Edits to a minibinder against a pentapeptide repeat protein

The target is a pentapeptide repeat-containing protein from Micromonospora.

Target sequence: MSILPGATKKSFAGRDLRHRTLDRYSFKLCDFRGVDLRGASLRGVSFSGCDLRDADLRDTDLSYAQFSYVVTHDPEYGRTDVTGVRWHGADLRGVTAKRVIGWPHGLSDSGVTSG

Starting minibinder sequence: DKIQEQLEEIKKSNDPQELLIGASILLQDHPGISEDRIERVLASIARAIIKKSGIDKKDFFFDEETIERMKRGEN

Backbone model:
Amino acid sequence: MSILPGATKKSFAGRDLRHRTLDRYSFKLCDFRGVDLRGASLRGVSFSGCDLRDADLRDTDLSYAQFSYVVTHDPEYGRTDVTGVRWHGADLRGVTAKRVIGWPHGLSDSGVTSG
Amino acid sequence: DKIQEQLEEIKKSNDPQELLIGASILLQDHPGISEDRIERVLASIARAIIKKSGIDKKDFFFDEETIERMKRGEN
């Protein structure tokens, strides 16, 4: 049971989403490659198994955002990938990252767990 | 290995719903199971469901919310 807005398996690649308000949206297996989210409000947003490579997240409010994974038939598939993301000015208070690819050292105090 | 034995017994079913229920019970029976092991177990269940149901493999996944509900026996 979920009342949160979101999308599953949608592509936003290369889109201009600057200054949008997407607070508490849940995105699963979505393609965000090269998306421009500068200045967006993303408080409590969830990215599960999303491809965020080269996304621009500068000056976003990402407080309490969750970067996570889904389990698929292929164990190497379903992890959120943030390789090449631009983070300058992002508010990352309370952010969590779990099994995320490309999480920069020192960006946040959240741990990436591995089993 | 008891987890693997339980998994192989679950996979004998040809009913995707029984496979899901069995996976939930397995997670409840092994509360100390590692996250890496959970991923491998559920990937194996996903492959079995796909094979036995014909669902497109790109359309089947377990998200973290679902996994946590399975650990608690809530479906």
């Amino acid at each position: 049971m979920s009342i949160l807005p979101g999308a599953t398996k949608k592509s936003f690649a290369g889109r201009d989403l600057r200054h949008r308000t997407l607070d508490r949206y849940s995105f699963k297996l979505c393609d965000f490659r090269g998306v421009d989210l500068r200045g967006a409000s993303l408080r409590g947003v969830s990215f599960s198994g999303c491809d965020l490579r080269d996304a621009d997240l500068r000056d976003t409010d990402l407080s309490y955002a969750q970067f996570s994974y889904v389990v698929t038939h292929d164990p190497e598939y379903g992890r959120t990938d943030v390789t090449g993301v631009r983070w300058h000015g992002a508010d990352l208070r309370g952010v969590t990252a779990k099994r995320v690819i490309g999480w920069p050292h020192g960006l946040s105090d959240s741990g990436v767990t591995s089993g | 290995d008891k987890i693997q034995e339980q998994l192989e017994e679950i996979k004998k079913s040809n009913d995707p719903q029984e496979l899901l229920i069995g996976a939930s019970i397995l997670l409840q029976d092994h509360p100390g199971i590692s996250e890496d092991r959970i991923e491998r177990v559920l990937a194996s269940i996903a492959r079995a469901i796909i094979k036995k149901s014909g669902i497109d493999k790109k359309d089947f996944f377990f998200d973290e919310e679902t996994i946590e509900r399975m650990k608690r026996g809530e479906n």

All structures here are computer models, and the effects on binding are predicted from them, not measured.

Phe62Tyr is predicted to be about equivalent to the parent, meaning the best design so far, here the starting sequence. Either residue in this binder loop rests against target Val71 and shares a backbone hydrogen bond with it. Binder Ile67 also comes to meet Val71, but the added hydroxyl finds no partner, and the edit is not kept.

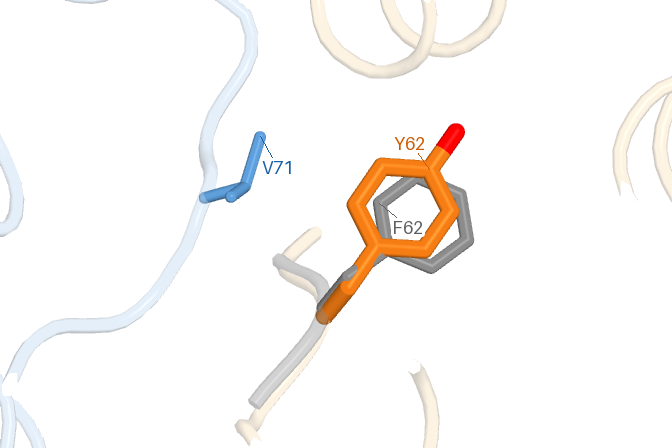
Phe62Tyr beside target Val71, with the old side chain in gray, the new one in orange and the target in blue. These views use one predicted model apiece and draw its polar contacts as dashes; the discussion ignores those that don't recur across predictions.

Ser34Tyr/Ala43Thr/Asp63Tyr is expected to impair binding severely. In the parent, loop residue Asp63 forms a salt bridge with target Lys28, whereas Ala43 in helix 3 only grazes the target and Ser34 has no lasting contact. The variant cannot be placed reliably on the target. Loss of the charge pair is a plausible cause, though the edits cannot be separated.

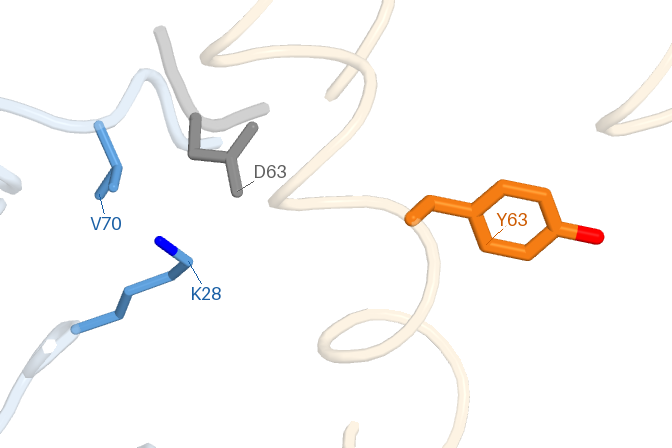
Asp63Tyr with target Lys28 and Val70, the variant superimposed on the parent's pose.

Variant Phe61Val is predicted to be strongly affinity-lowering. The parent's Phe61 extends from a loop to lie against target Thr8, Lys28, Leu29 and Val70. With valine, no dependable binding geometry emerges. Valine is still hydrophobic, so the patch seems to require the reach and broad face of the ring as well.

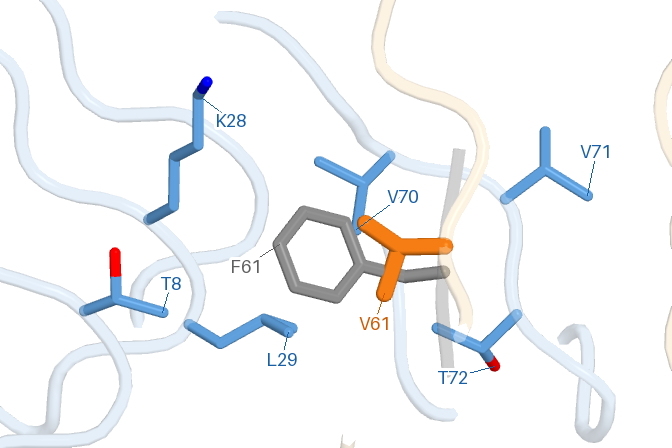
Phe61Val with target Thr8, Lys28, Leu29, Val70, Val71 and Thr72.

Asp36Lys/Leu42Phe/Phe60Pro is computed to disfavor complex formation heavily. The original residues only brush the target: Asp36 at Arg99 and Gly115, Leu42 at Val71, and Phe60 at Thr72. The variant's placement is uncertain, so contacts offer no explanation. Lysine near an arginine, extra bulk on helix 3 or a proline constraining the loop beside binder Phe61 could each contribute.

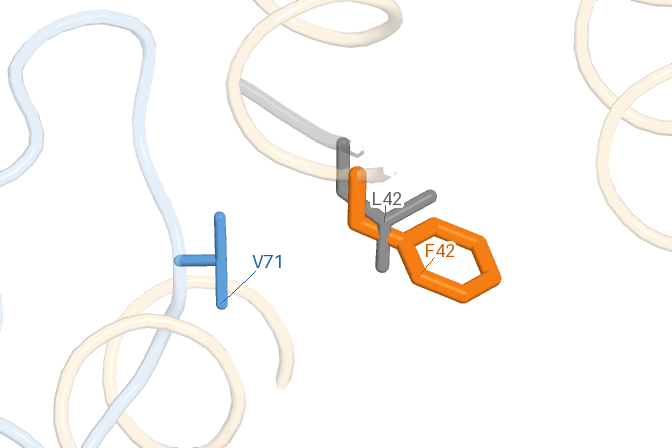
Leu42Phe with target Val71, the variant superimposed on the parent's pose.

Against the parent, Phe61Asp loses on predicted affinity. The ring that covers target Leu29 and Val70 gives way to a short, charged side chain, and the model finds no convincing pose. A carboxylate is costly to strip of water, and this largely nonpolar patch presumably offers little in return.

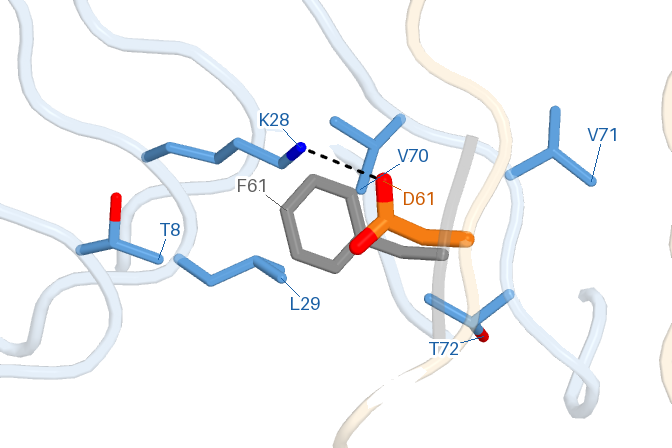
Phe61Asp with target Thr8, Lys28, Leu29, Val70, Val71 and Thr72.

Asp36Glu/Lys58Arg/Asp63Asn is modelled as unfavorable for binding. The first two edits preserve charge, and the parent's Lys58 bonds to target Lys9 through its backbone, as arginine also could. Asparagine, however, cannot reproduce the salt bridge from Asp63 to target Lys28. That makes it the natural suspect, but with combined edits and no reliable pose this remains an inference.

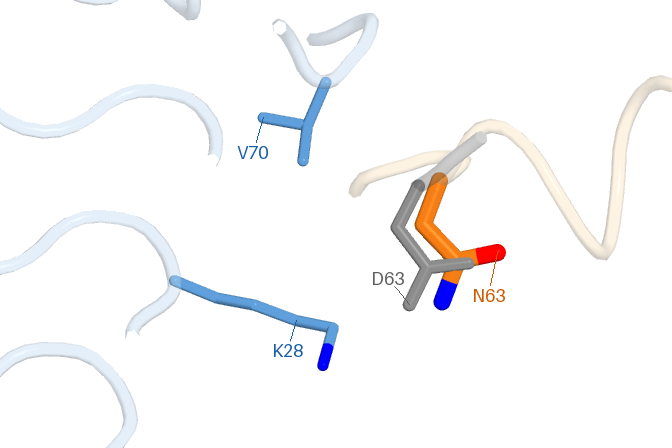
Asp63Asn with target Lys28 and Val70.

Compared with the parent, Glu35Ala/Ala43Thr/Phe60Met is predicted to be roughly equivalent. Alanine at binder position 35 gives up a hydrogen bond to target Tyr69 and a salt bridge to Lys98, although binder Glu39 takes over bonding to Tyr69. Thr43 adds a hydrogen bond to the backbone of target Thr72 and leans on His73, while Met60 stays peripheral. Gains and losses may cancel, and the parent is retained.

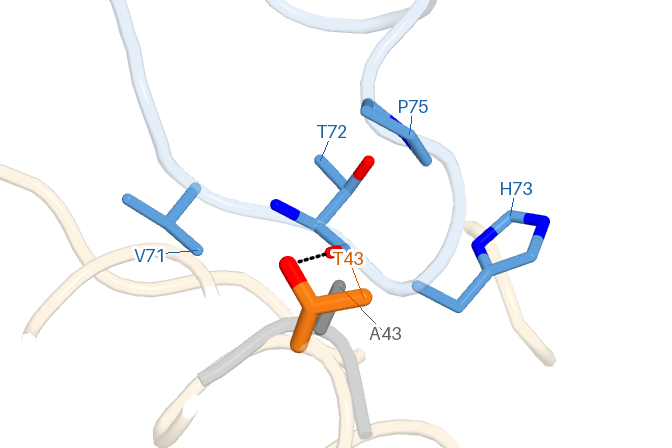
Ala43Thr with target Val71, Thr72, His73 and Pro75.

Glu35Asp/Ala43Ser/Phe61His is expected to weaken binding greatly. It shortens the acid that reaches target Tyr69 and Lys98, adds a hydroxyl to helix 3, and replaces the binder's Phe61 with a smaller, more polar ring. No trustworthy pose results. Harm from histidine would agree with the earlier edits at position 61, but it is not isolated here.

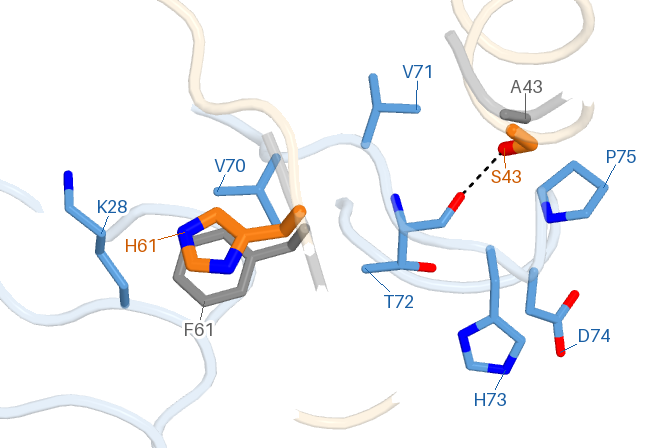
Phe61His and Ala43Ser with target Lys28, Val70, Val71, Thr72, His73, Asp74 and Pro75.

Variant Lys58Trp is predicted to be affinity-enhancing. This loop position keeps its backbone hydrogen bond to target Lys9, and the indole now lies against target His73 and Tyr77. Neighboring binder Lys57 gains a backbone hydrogen bond to His73. The large ring appears to use aromatic surface that lysine leaves unoccupied, and this variant becomes the parent.

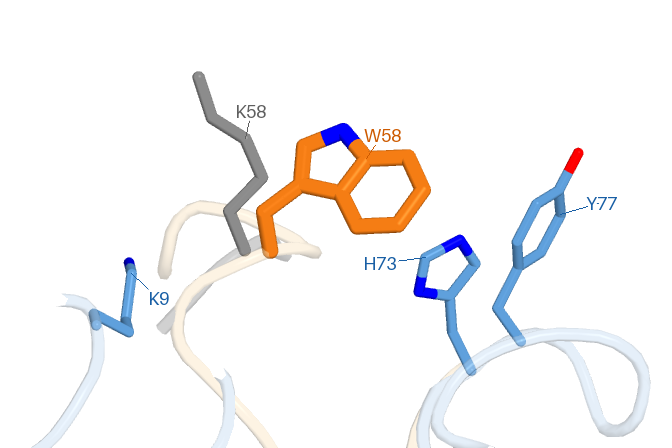
Lys58Trp with target Lys9, His73 and Tyr77.

Asp63Trp is computed to disfavor complex formation strongly. It removes the loop carboxylate paired with target Lys28, and the binder no longer settles into a clear pose. This single edit shows that position 63 matters on its own. Bulk may contribute, but lost negative charge is what tryptophan shares with the tyrosine and asparagine tried earlier.

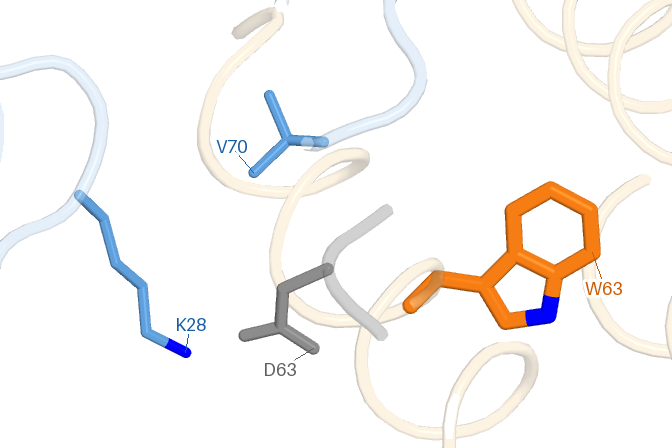
Asp63Trp with target Lys28 and Val70, the variant superimposed on the parent's pose.

Against the parent, Glu35Gln/Ala43Ser/Asp56Asn wins on predicted affinity. In this parent's model Glu35 only skims target Tyr69, whereas Gln35 hydrogen-bonds to it and lies along Arg99. Ser43 keeps alanine's contact with target Pro75 and adds a hydrogen bond to the Thr72 backbone. Position 56 has no stable contact in either form.

Elsewhere, binder Phe61 gains contact with target Thr72, and binder Glu64 with Tyr69 and Lys98, while binder Glu39 and Asp63 fit less closely against target Arg99 and Lys28, respectively. The new hydrogen bonds from helix 3 plausibly explain the gain, though no single edit can claim it. All three pass into the new parent.

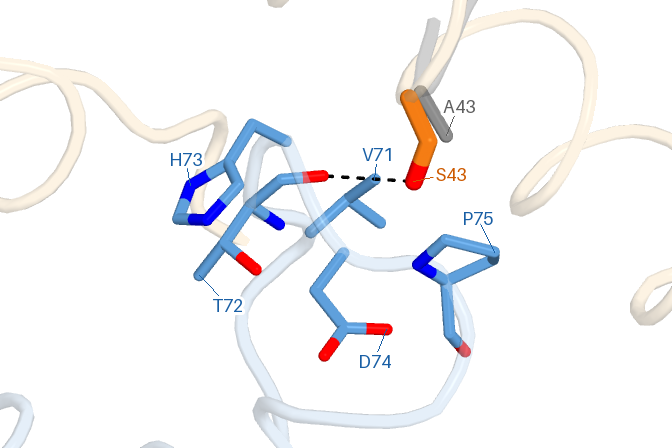
Ala43Ser with target Val71, Thr72, His73, Asp74 and Pro75.

Glu64Trp is modelled as unfavorable for binding. In helix 4 of the parent, Glu64 hydrogen-bonds to target Ser68 and forms a salt bridge with Lys98. Tryptophan covers Ser68, Tyr69 and Lys98 but makes neither polar interaction. Covering the surface seems a poor substitute, even with a new salt bridge between binder Glu65 and target Lys28.

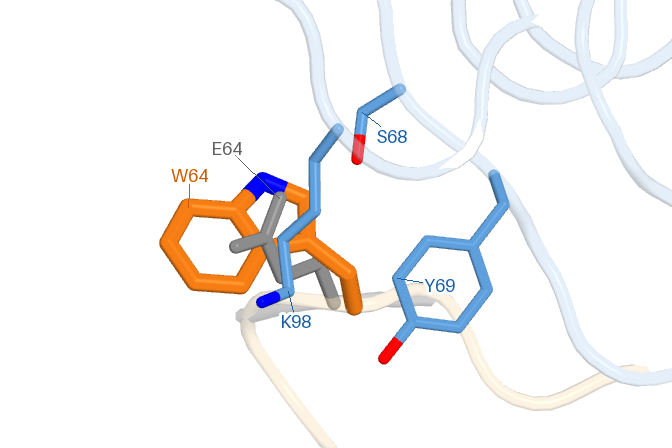
Glu64Trp with target Ser68, Tyr69 and Lys98.

Compared with the parent, Gln35Asp/Ile38Leu/Trp58Lys is predicted to be much worse. The shorter Asp35 loses the hydrogen bond to target Tyr69, and Lys58 forfeits the ring contacts with target His73 and Tyr77. Binder Phe61 and Glu64 also lose some packing, while position 38 remains out of steady contact. The drop probably reflects loosening at several sites together.

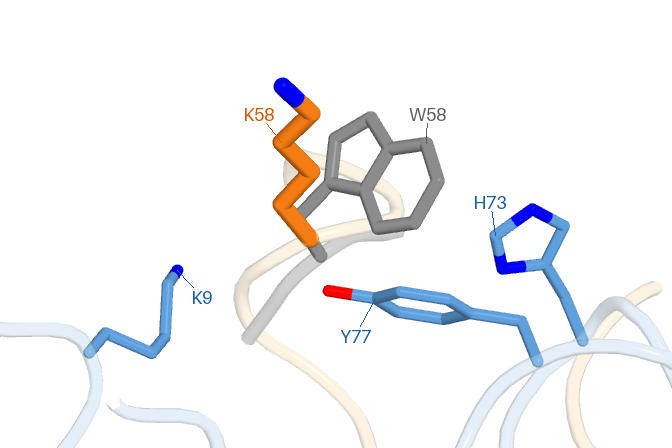
Trp58Lys with target Lys9, His73 and Tyr77.

Lys57Tyr/Trp58Lys/Phe61Tyr is expected to impair binding. Tyr57 still touches target His73 but lacks the backbone hydrogen bond, and the indole contacts of position 58 disappear. Tyr61 holds target Lys28, Leu29 and Val70 while releasing Thr8 and Thr72. New contacts from binder Ser43 and Ala46 to His73 apparently do not compensate, and the separate cost of each tyrosine is unknown.

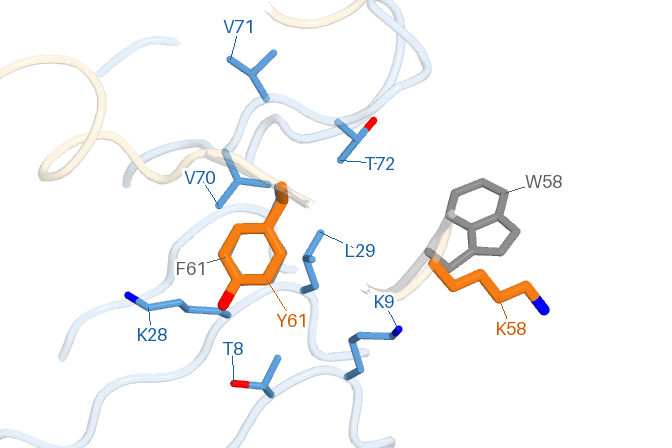
Phe61Tyr and Trp58Lys with target Thr8, Lys9, Lys28, Leu29, Val70, Val71 and Thr72.

Variant Arg47Asn is predicted to be affinity-preserving. From helix 3, either side chain rests on target His73 and hydrogen-bonds to its backbone. Arginine's length and charge therefore seem dispensable when another polar group can make the bond. With no clear gain, the parent keeps Arg47.

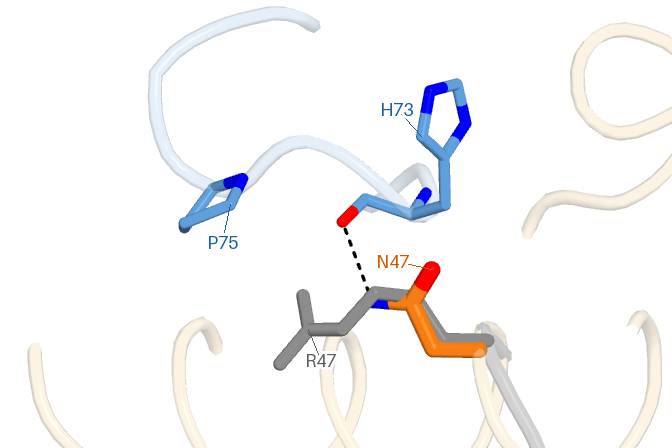
Arg47Asn with target His73 and Pro75.

Ser43Thr/Asp59Asn/Glu64Lys is computed to disfavor complex formation sharply. Thr43 preserves the bond to the target Thr72 backbone, shifting its contact from Pro75 to His73. Asn59 loses the salt bridge to target Lys9, and Lys64 gives up the bond to target Ser68 while placing a positive charge beside Lys98. Other contacts come and go, but the charge changes are the likeliest cause, since Thr43 is tolerated in an earlier combination.

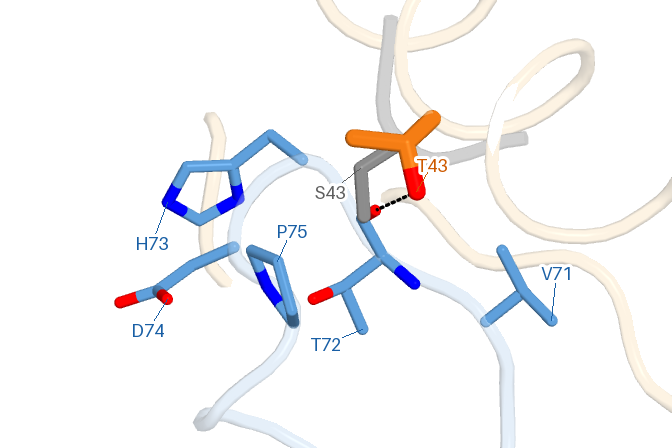
Ser43Thr with target Val71, Thr72, His73, Asp74 and Pro75.

Against the parent, Arg40Glu/Trp58Lys/Phe61Trp loses on predicted affinity. Position 40 in helix 3 surrenders only a glancing contact with target Pro75. Trp61 stays on the phenylalanine's patch, exchanging target Lys28 for Lys9. Lys58 again lacks the contacts with target His73 and Tyr77, and binder Lys57 loses its backbone bond to His73. That reversion could account for the decline, so the merit of Trp61 is unresolved.

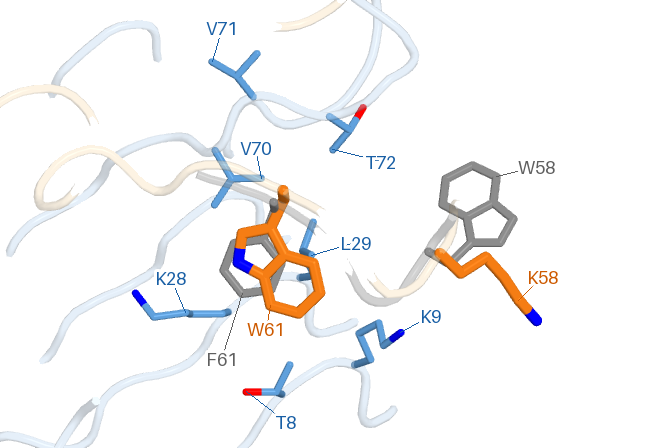
Phe61Trp and Trp58Lys with target Thr8, Lys9, Lys28, Leu29, Val70, Val71 and Thr72.

The best design overall is Glu35Gln/Ala43Ser/Asp56Asn/Lys58Trp. It is predicted to bind far better than the starting design, and its interface is modelled with confidence.

Final sequence: DKIQEQLEEIKKSNDPQELLIGASILLQDHPGISQDRIERVLSSIARAIIKKSGINKWDFFFDEETIERMKRGEN

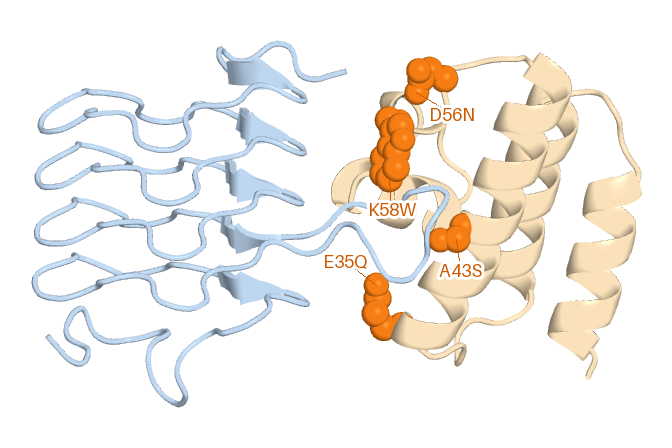
The final complex, with the target in pale blue, the binder in pale orange and the side chains that differ from the start as orange spheres.

The predictions favor a binder loop anchored by aromatic rings: Phe61 on the target patch around Leu29 and Val70, and Trp58 against target His73 and Tyr77. Binder position 62 pairs its backbone with target Val71 and accepts phenylalanine or tyrosine. Around these rings, the models favor acids facing the target's lysines, with binder Asp59 at Lys9, Asp63 at Lys28 and Glu64 at Lys98. Single edits support the last two pairings.

Along helix 3, the favored design uses Gln35 to hydrogen-bond to target Tyr69, Ser43 to reach the Thr72 backbone, and arginine at position 47 to reach the His73 backbone, where asparagine serves about as well. Binder Asp36 and Glu39 pair with target Arg99, while binder Leu42, Ile50 and Ile67 add nonpolar contact. The predictions argue against small or strongly polar residues at position 61, returning position 58 to lysine, and removing or reversing the negative charges that face the target's lysines.